A surface that mixes charged side chains with aromatic rings poses a double chemical problem: a binder must cover the rings while finding partners for the charges and the exposed backbone between them. The target here, a bacterial helix-turn-helix domain-containing protein, offered such a site to an antibody Fv. All complexes were modeled, and every binding outcome was a prediction drawn from those models, never a measurement.

Target: MAVPKVVFTLKEVAEYLNVHPDTIRRYVKRGELPAFKIGTDWRFNKESIDRWRKAQEERCHRALRSGRRLPKAESQKPKRRPTSG

Starting Fv: VH: QVQLQQSGAELVKPGASVKLSCKASGYSFTYIYMHWVKQRPGQGLEWIGEIFLEYGTTNYNQIFEGKATLTVDKSSTTAYLQLSSLTSEDSAVYYCARGTNDPLGMEYWGQGTSVTVSS VL: DIVMTQSPSSLTVTAGEKVTMTCKSSQSLYDSQLEEDSVTWYQQIPGQPPKLLIYWASTRASGVPDRFTGSGSGTDFTLTISSVQAEDLAVYYCQNYLQPPLTFGVGTKLELK

Computed backbone of the complex, before any changes:
């Protein structure tokens, strides 16, 4: 049975999320992206990264629902597992 | 909210060993360190060491090597500090504290366990 | 091991005064990966566990009043209380949070007249 990658470096998280490493540094320092240190190196658990990303997506989705007009007919549901509501 | 509940006060004899526990409740994420800190009466804080809850790997302050042993039971979310060959110098309050998910320092502290070593 | 030297050992002040205490590390506390100084400050009120006040040298922890300000860089750090209140009577500790052993300073005790 293959064991998926569970722990990322800062560089790998930046690549995984397709953002600049400075963005990752800011999120870590703000306490928004969970991290832990091994020796002098910061590490990130993949499940925590994915949970954080999902929370960001839900925040954006909630903002659209709270009274902003939706885009016209070309808007479509994302190809994601449905959330309630 | 994480809460750390430590085991009760200990009155022990010199030369004995004692094992203190620290149980996390509420949200409990295992990719984090649990720290242990000693404070003698009227004295400052001494960092004993840390244990990574997921893997059980440890870092000790060298002055506690041979004195302190850190372990963890992931299934019960409980960390342990064992102190061996007790002397009066080991009489202190012992705290567990956990770093946050976002490496901001030791944000959550247990209430402390008092250990008194007397003959 | 990184040694954390705090001064003064104690302060006696009048309520409302500005207080400054210092913490010097024996080597740089700069974290090159996160590009920030990894020093934390704690408050310990008598009979209570320590409470996190400041992390990364200058960032206040959640719920910490604005009168607490951390500053400094490299090896020289300060904690300032702009207007001391009665509930600020405590011992204040700095800590190397850069690398094990995560050593504490000996503390600065704050008392009111």
């Amino acid at each position: 049975m293959a064991v998926p990658k569970v722990v990322f470096t800062l560089k790998e998280v930046a690549e995984y999320l397709n953002v600049h490493p400075d963005t990752i540094r800011r999120y870590v320092k703000r306490g928004e992206l969970p991290a832990f240190k091994i020796g002098t190196d910061w590490r990130f658990n993949k499940e925590s990264i994915d949970r954080w990303r999902k929370a960001q997506e839900e925040r954006c989705h909630r903002a659209l629902r709270s009274g902003r007009r939706l885009p016209k007919a070309e808007s479509q549901k994302p190809k994601r597992r449905p959330t309630s509501g | 909210q994480v809460q750390l509940q430590q085991s009760g006060a200990e009155l022990v004899k010199p030369g004995a060993s004692v094992k203190l526990s620290c149980k996390a409740s509420g949200y409990s994420f295992t990719y984090i360190y649990m720290h242990w800190v000693k404070q003698r009466p009227g004295q400052g804080l001494e960092w004993i060491g840390e244990i990574f809850l997921e893997y059980g790997t440890t870092n000790y302050n060298q002055i506690f090597e041979g004195k302190a042993t850190l372990t963890v039971d992931k299934s019960s979310t409980t960390a342990y500090l064992q102190l061996s060959s007790l002397t009066s110098e080991d009489s202190a309050v012992y705290y567990c504290a956990r770093g946050t998910n976002d490496p901001l320092g030791m944000e959550y502290w247990g209430q402390g366990t008092s250990v008194t070593v007397s003959s | 091991d990184i040694v954390m030297t705090q001064s003064p050992s104690s302060l006696t002040v009048t309520a409302g005064e500005k207080v400054t205490m210092t913490c010097k590390s024996s080597q740089s506390l700069y974290d090159s990966q996160l590009e920030e100084d990894s020093v934390t400050w704690y408050q310990q009120i008598p009979g209570q566990p320590p409470k996190l006040l400041i992390y990364w040298a200058s960032t206040r922890a959640s719920g910490v009043p604005d009168r607490f300000t951390g500053s400094g860089s490299g090896t020289d750090f300060t904690l300032t209380i702009s207007s001391v209140q009665a509930e600020d009577l405590a011992v204040y500790y700095c800590q190397n949070y850069l690398q094990p052993p995560l050593t504490f300073g000996v503390g600065t005790k704050l008392e009111l007249k």

Numbering runs sequentially along each chain. Antibody residues are marked VH or VL, and each round was compared with the parent, the best design up to that point.

Round 1 made two replacements in CDR-L1, VL p.Glu35Lys and p.Glu36Asp. VL Glu35 had formed a salt bridge with target Arg25 but lay near the like-charged Asp22, while VL Glu36 paired with target Lys29. Predicted affinity rose, and the variant became the parent. VL Lys35 now paired with target Asp22, at the price of sitting near Arg25, and VL Asp36 kept the Lys29 bridge. Hydrogen bonds also appeared from VH Asn101 to the target backbone and from VL Gln33 to target Asp41. Neither replacement could be credited alone.

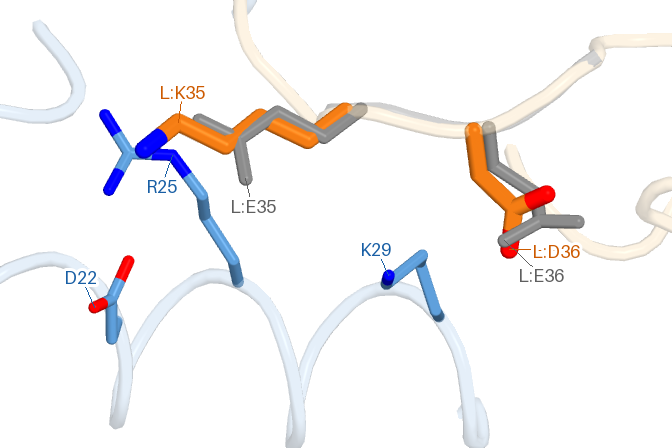
VL p.Glu35Lys and p.Glu36Asp beside target Asp22, Arg25 and Lys29, with old side chains gray, new ones orange and target residues blue. These views use one predicted model apiece and draw its polar contacts as dashes; the description keeps to bonds found in a majority of the models.

Round 2 tested VL p.Gln33Leu. The glutamine had packed on target Asp41 and Trp42 and hydrogen-bonded to Asp41 and the Trp42 backbone. The variant was expected to be a far weaker binder, and no reliable pose emerged. Leucine is similar in size but lacks the amide, so those hydrogen bonds probably mattered.

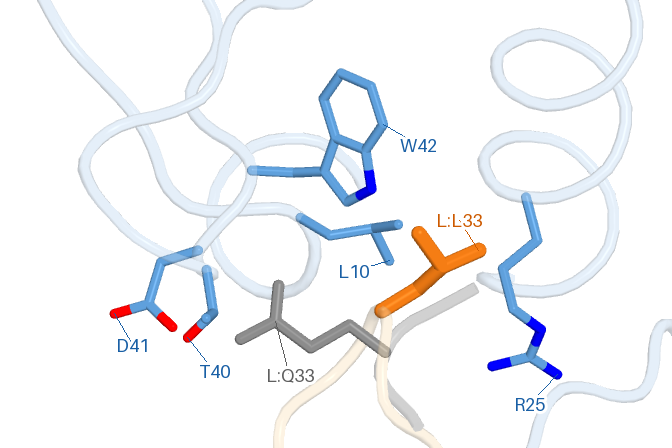
VL p.Gln33Leu near target Arg25, Asp41 and Trp42.

Round 3 combined VH p.Phe52Leu with VL p.Lys35Glu. The phenylalanine had rested on target Phe36, and the lysine had paired with target Asp22. Predicted affinity held about level. VH Leu52 still touched Phe36 and VL Glu35 regained Arg25, though CDR-H3 lost several hydrogen bonds. Unless the replacements offset each other, VL position 35 tolerated either charge, plausibly because each found one partner and one repulsion.

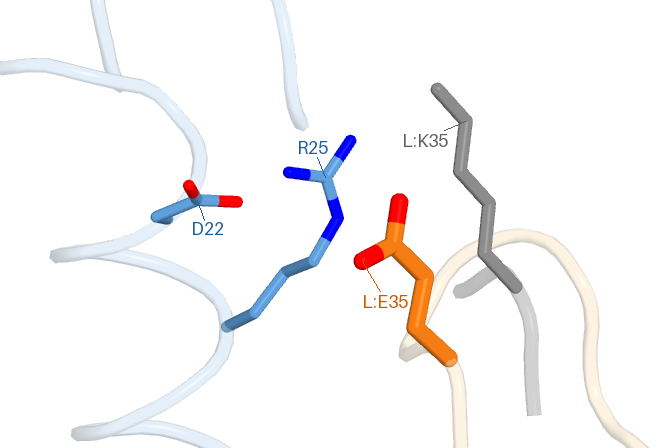
VL p.Lys35Glu with target Asp22 and Arg25.

In round 4, VH p.Phe52Tyr added a hydroxyl to the ring against target Phe36. This was predicted to diminish binding. The packing survived and VH Tyr31 gained a hydrogen bond to target Glu47, but VH Asp102 and VL Gln33 each lost one. Accommodating the hydroxyl may have disturbed the wider interface.

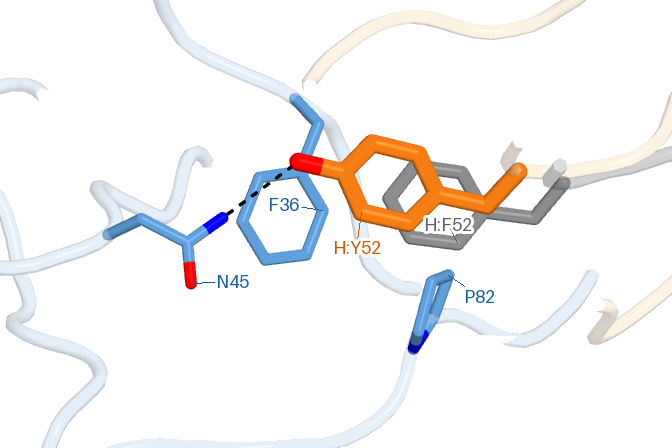
VH p.Phe52Tyr near target Phe36 and Asn45.

Round 5 paired VL p.Asp31Val with VL p.Leu98Gln. The aspartate had made a salt bridge with target Lys37 and a hydrogen bond to Trp42, while the leucine bonded to Lys37 through its backbone. Predicted affinity fell steeply. VL Gln98 kept that backbone bond, but VL Val31 only grazed Trp42. The missing carboxylate was the likelier cause, although this pair could not isolate it.

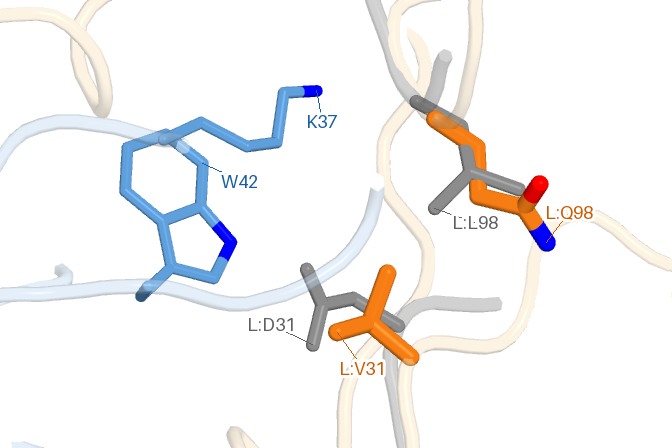
VL p.Asp31Val and p.Leu98Gln with target Lys37 and Trp42.

Round 6 brought VH p.Asp102Leu together with VL p.Leu98Thr, again altering the backbone partner of target Lys37. VH Asp102, in CDR-H3, had packed on target Phe36 and Trp42 and bonded to the backbone of Ala35 and Lys37. A weaker binder was expected. VL Thr98 preserved its bond, whereas VH Leu102 lay against target Gly31 and Glu32 without hydrogen bonding. Either replacement could have been responsible.

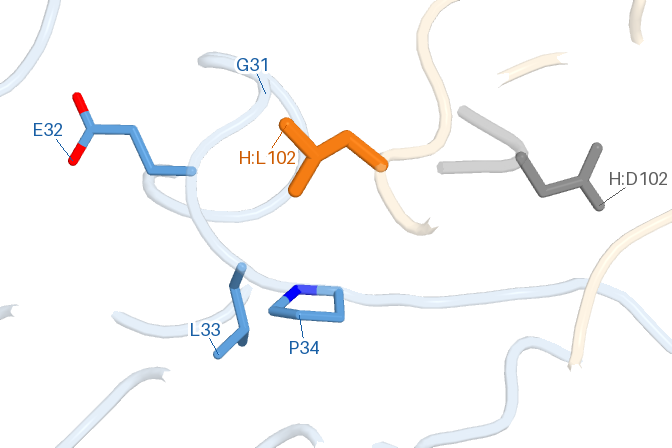
VH p.Asp102Leu near target Gly31, Glu32, Leu33 and Pro34, with the old binder laid onto the new pose.

Round 7 introduced VL p.Gln99Thr, at a CDR-L3 residue that had just brushed target Thr40. Predicted binding was essentially unchanged. The threonine made no lasting contact, suggesting that the original touch had contributed little.

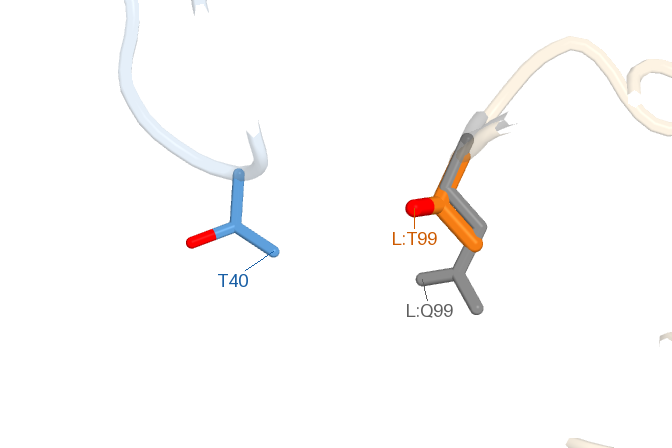
VL p.Gln99Thr beside target Thr40.

Round 8 repeated that replacement near target Thr40 and added VL p.Asp31Pro, removing the partner of target Lys37 and Trp42. The pair was predicted to diminish binding severely, and the model settled on no dependable pose. Since VL p.Gln99Thr alone had been neutral, the evidence pointed to proline, which lacks the carboxylate and also constrains the backbone.

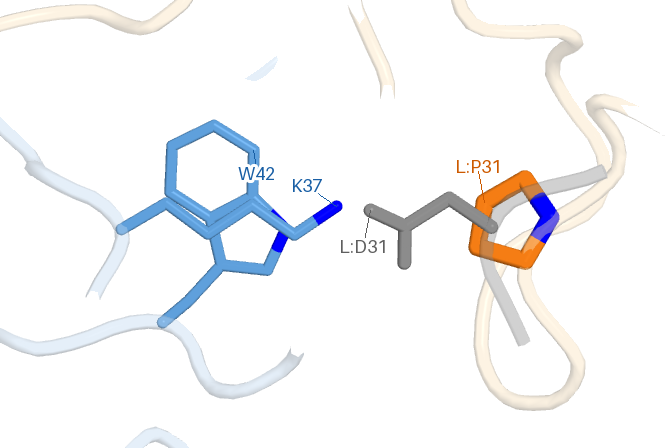
VL p.Asp31Pro with target Lys37 and Trp42, the variant laid onto the earlier pose.

Round 9 tried VH p.Asp102Ile alone, replacing the aspartate that touched target Ala35, Phe36, Lys37 and Trp42. Predicted affinity hardly moved. The pose shifted, the isoleucine settled on target Gly31, Glu32 and Leu33, and VH Asn101 lost its bonds to the target backbone. New packing may have balanced the losses; the aspartate was apparently dispensable.

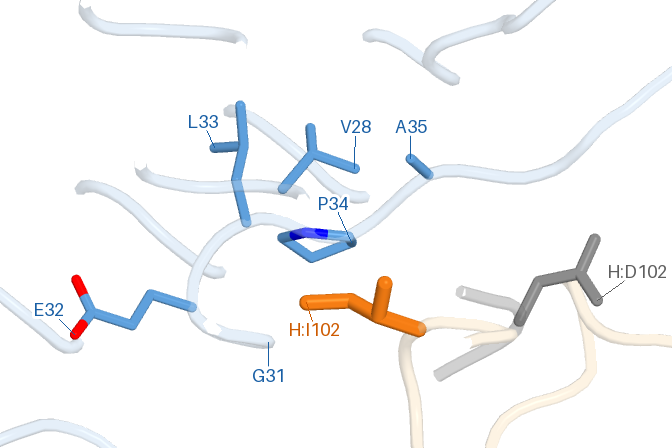
VH p.Asp102Ile near target Gly31, Glu32 and Leu33, with the old binder laid onto the new pose.

In round 10, VL p.Trp56Ala removed a CDR-L2 ring that had lain against target Lys29 and Trp42. The result was expected to be a much weaker binder. Alanine made no steady contact, and VL Leu34 lost its packing on target Arg25 and its bond to Lys29. The broad indole probably both covered the target and braced CDR-L1.

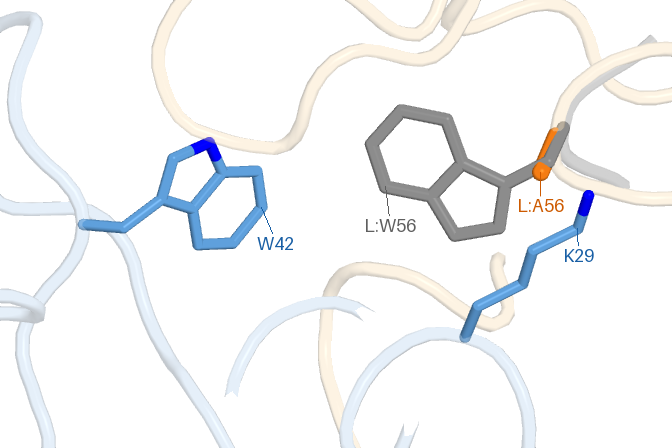
VL p.Trp56Ala with target Lys29 and Trp42.

Round 11 made VH p.Asp102Ser, again replacing the residue that spanned target Ala35 to Lys37 and touched Trp42. The replacement was predicted to boost binding and was carried into the new parent. Serine packed on target Gly31 and hydrogen-bonded to the backbone of Val28 and Leu33. VH Asn101 traded its earlier bonds for a backbone-to-backbone bond with target Ala35, and VL Trp56 gained one to the Lys29 backbone. A small hydroxyl seemed to suit this loop, supplying bonds that leucine and isoleucine could not.

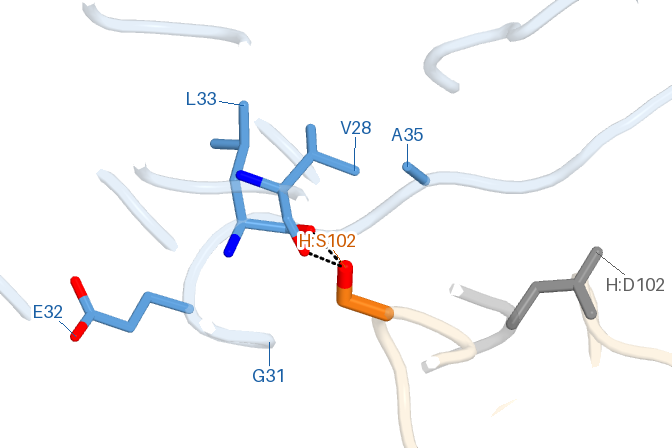
VH p.Asp102Ser near target Val28, Gly31 and Leu33, with the old binder laid onto the new pose.

Round 12 examined VL p.Ser32Lys, where the serine had no persistent target contact. Predicted affinity stayed about the same. Lysine found no partner either, so its charge presumably remained in solvent.

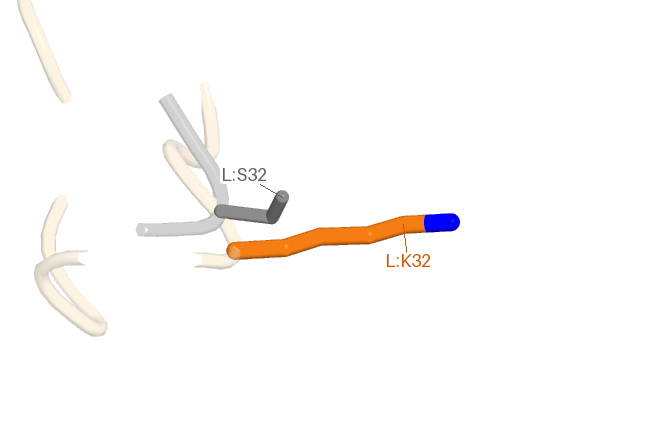
VL p.Ser32Lys, with no target residue close enough to draw.

Round 13 joined VH p.Tyr33Leu and VL p.Gln33His. The tyrosine had bonded to the backbone of target Lys37, and the glutamine to target Asp41 and the Trp42 backbone. Together they were predicted to diminish binding. In a shifted pose, VH Leu33 scarcely reached Lys37, while VL His33 kept its Trp42 packing and backbone bond to Arg25 but lost both side-chain bonds. New contacts elsewhere apparently failed to compensate, and the blame could not be divided.

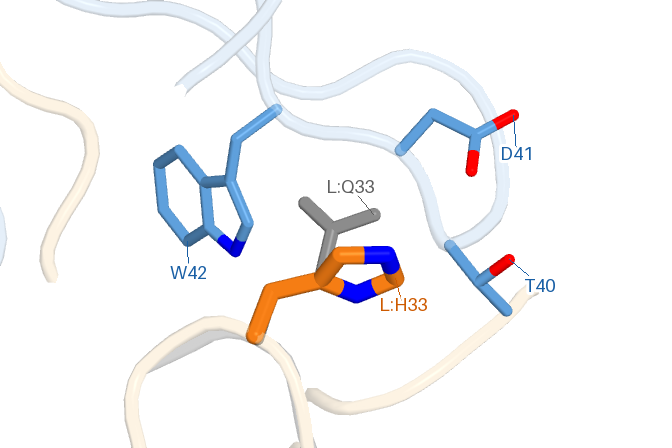
VL p.Gln33His with target Thr40, Asp41 and Trp42.

Round 14 applied VH p.Tyr31Arg to a CDR-H1 ring that had packed on target Phe36 and Asn45. Predicted affinity fell. Arginine gained a salt bridge with target Glu47 and a hydrogen bond to Ser48, but left Phe36 and approached the positive Arg51, while VH Phe29 lost contact with Ser48. The new polar contacts were probably worth less than the packing they displaced.

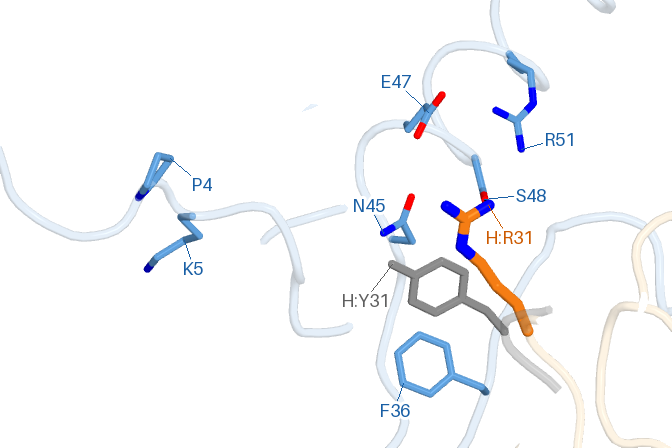
VH p.Tyr31Arg among target Phe36, Asn45, Glu47, Ser48 and Arg51.

In round 15, VH p.Phe29Ile replaced the ring resting on target Ser48. This variant was expected to be a weaker binder. Isoleucine held no stable contact, perhaps because it lacked the reach of phenylalanine.

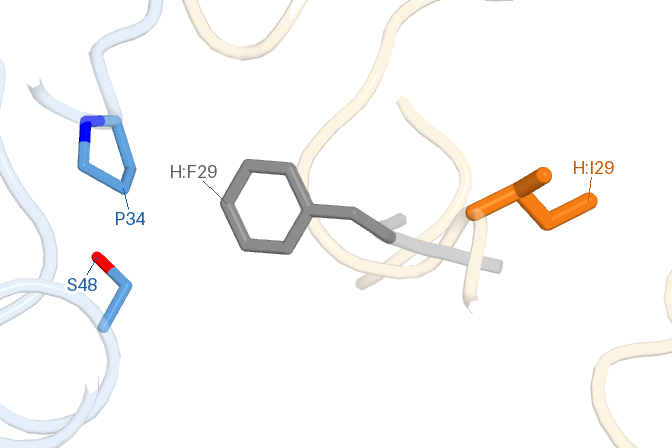
VH p.Phe29Ile near target Pro34 and Ser48.

Round 16 tested VL p.Asp31Trp at the aspartate linking target Lys37 and Trp42. Predicted affinity fell sharply, with no credible pose. Like valine and proline, tryptophan could not form the salt bridge, the simplest explanation common to all three.

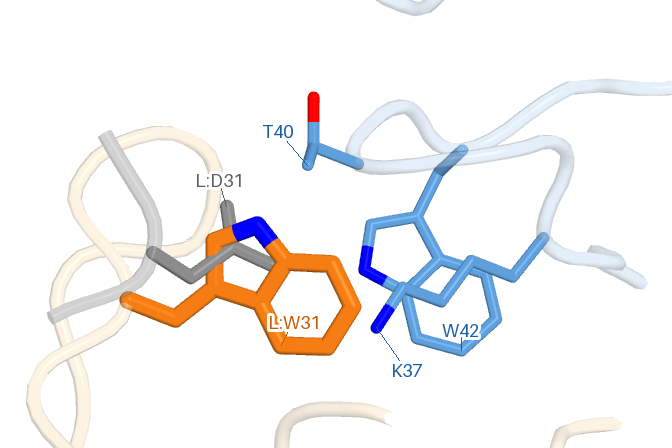
VL p.Asp31Trp with target Lys37, Thr40 and Trp42.

The best design was the round 11 parent, carrying VL p.Glu35Lys, VL p.Glu36Asp and VH p.Asp102Ser. It was expected to be a far stronger binder than the starting Fv, although its interface was modeled with only moderate confidence.

Final Fv: VH: QVQLQQSGAELVKPGASVKLSCKASGYSFTYIYMHWVKQRPGQGLEWIGEIFLEYGTTNYNQIFEGKATLTVDKSSTTAYLQLSSLTSEDSAVYYCARGTNSPLGMEYWGQGTSVTVSS VL: DIVMTQSPSSLTVTAGEKVTMTCKSSQSLYDSQLKDDSVTWYQQIPGQPPKLLIYWASTRASGVPDRFTGSGSGTDFTLTISSVQAEDLAVYYCQNYLQPPLTFGVGTKLELK

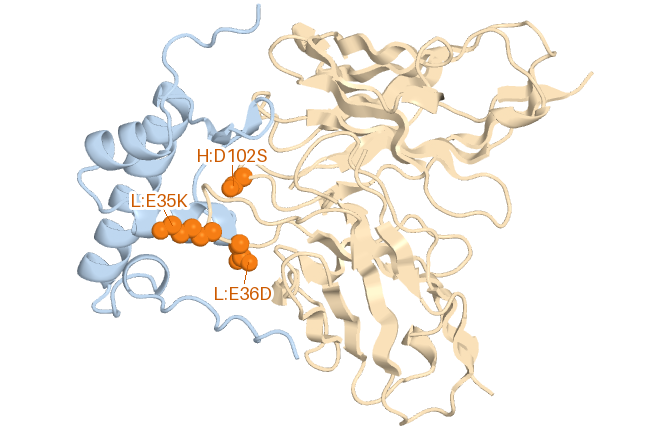
The final complex, with the target pale blue, the binder pale orange and side chains differing from the start as orange spheres.

The predictions favored a binder anchored around target Trp42 by three VL residues: a carboxylate at 31 that also paired with Lys37, a glutamine amide at 33 reaching Asp41 and the Trp42 backbone, and a tryptophan at 56 that also covered Lys29. On VH, they favored a small hydroxyl at 102 for the backbone around target Gly31, rings at 29 and 31 against Ser48 and Phe36, and phenylalanine over tyrosine at 52. Tyrosine at VH 33 and an acid at VL 36 facing target Lys29 were retained, though never tested alone. VL 32 and 99 tolerated the replacements tried, and the charge at VL 35 seemed negotiable, since even the final model lacked its bridge to target Asp22. The changes to avoid were making the polar anchors hydrophobic, shrinking the tryptophan, and giving up aromatic packing for a salt bridge beside a like charge.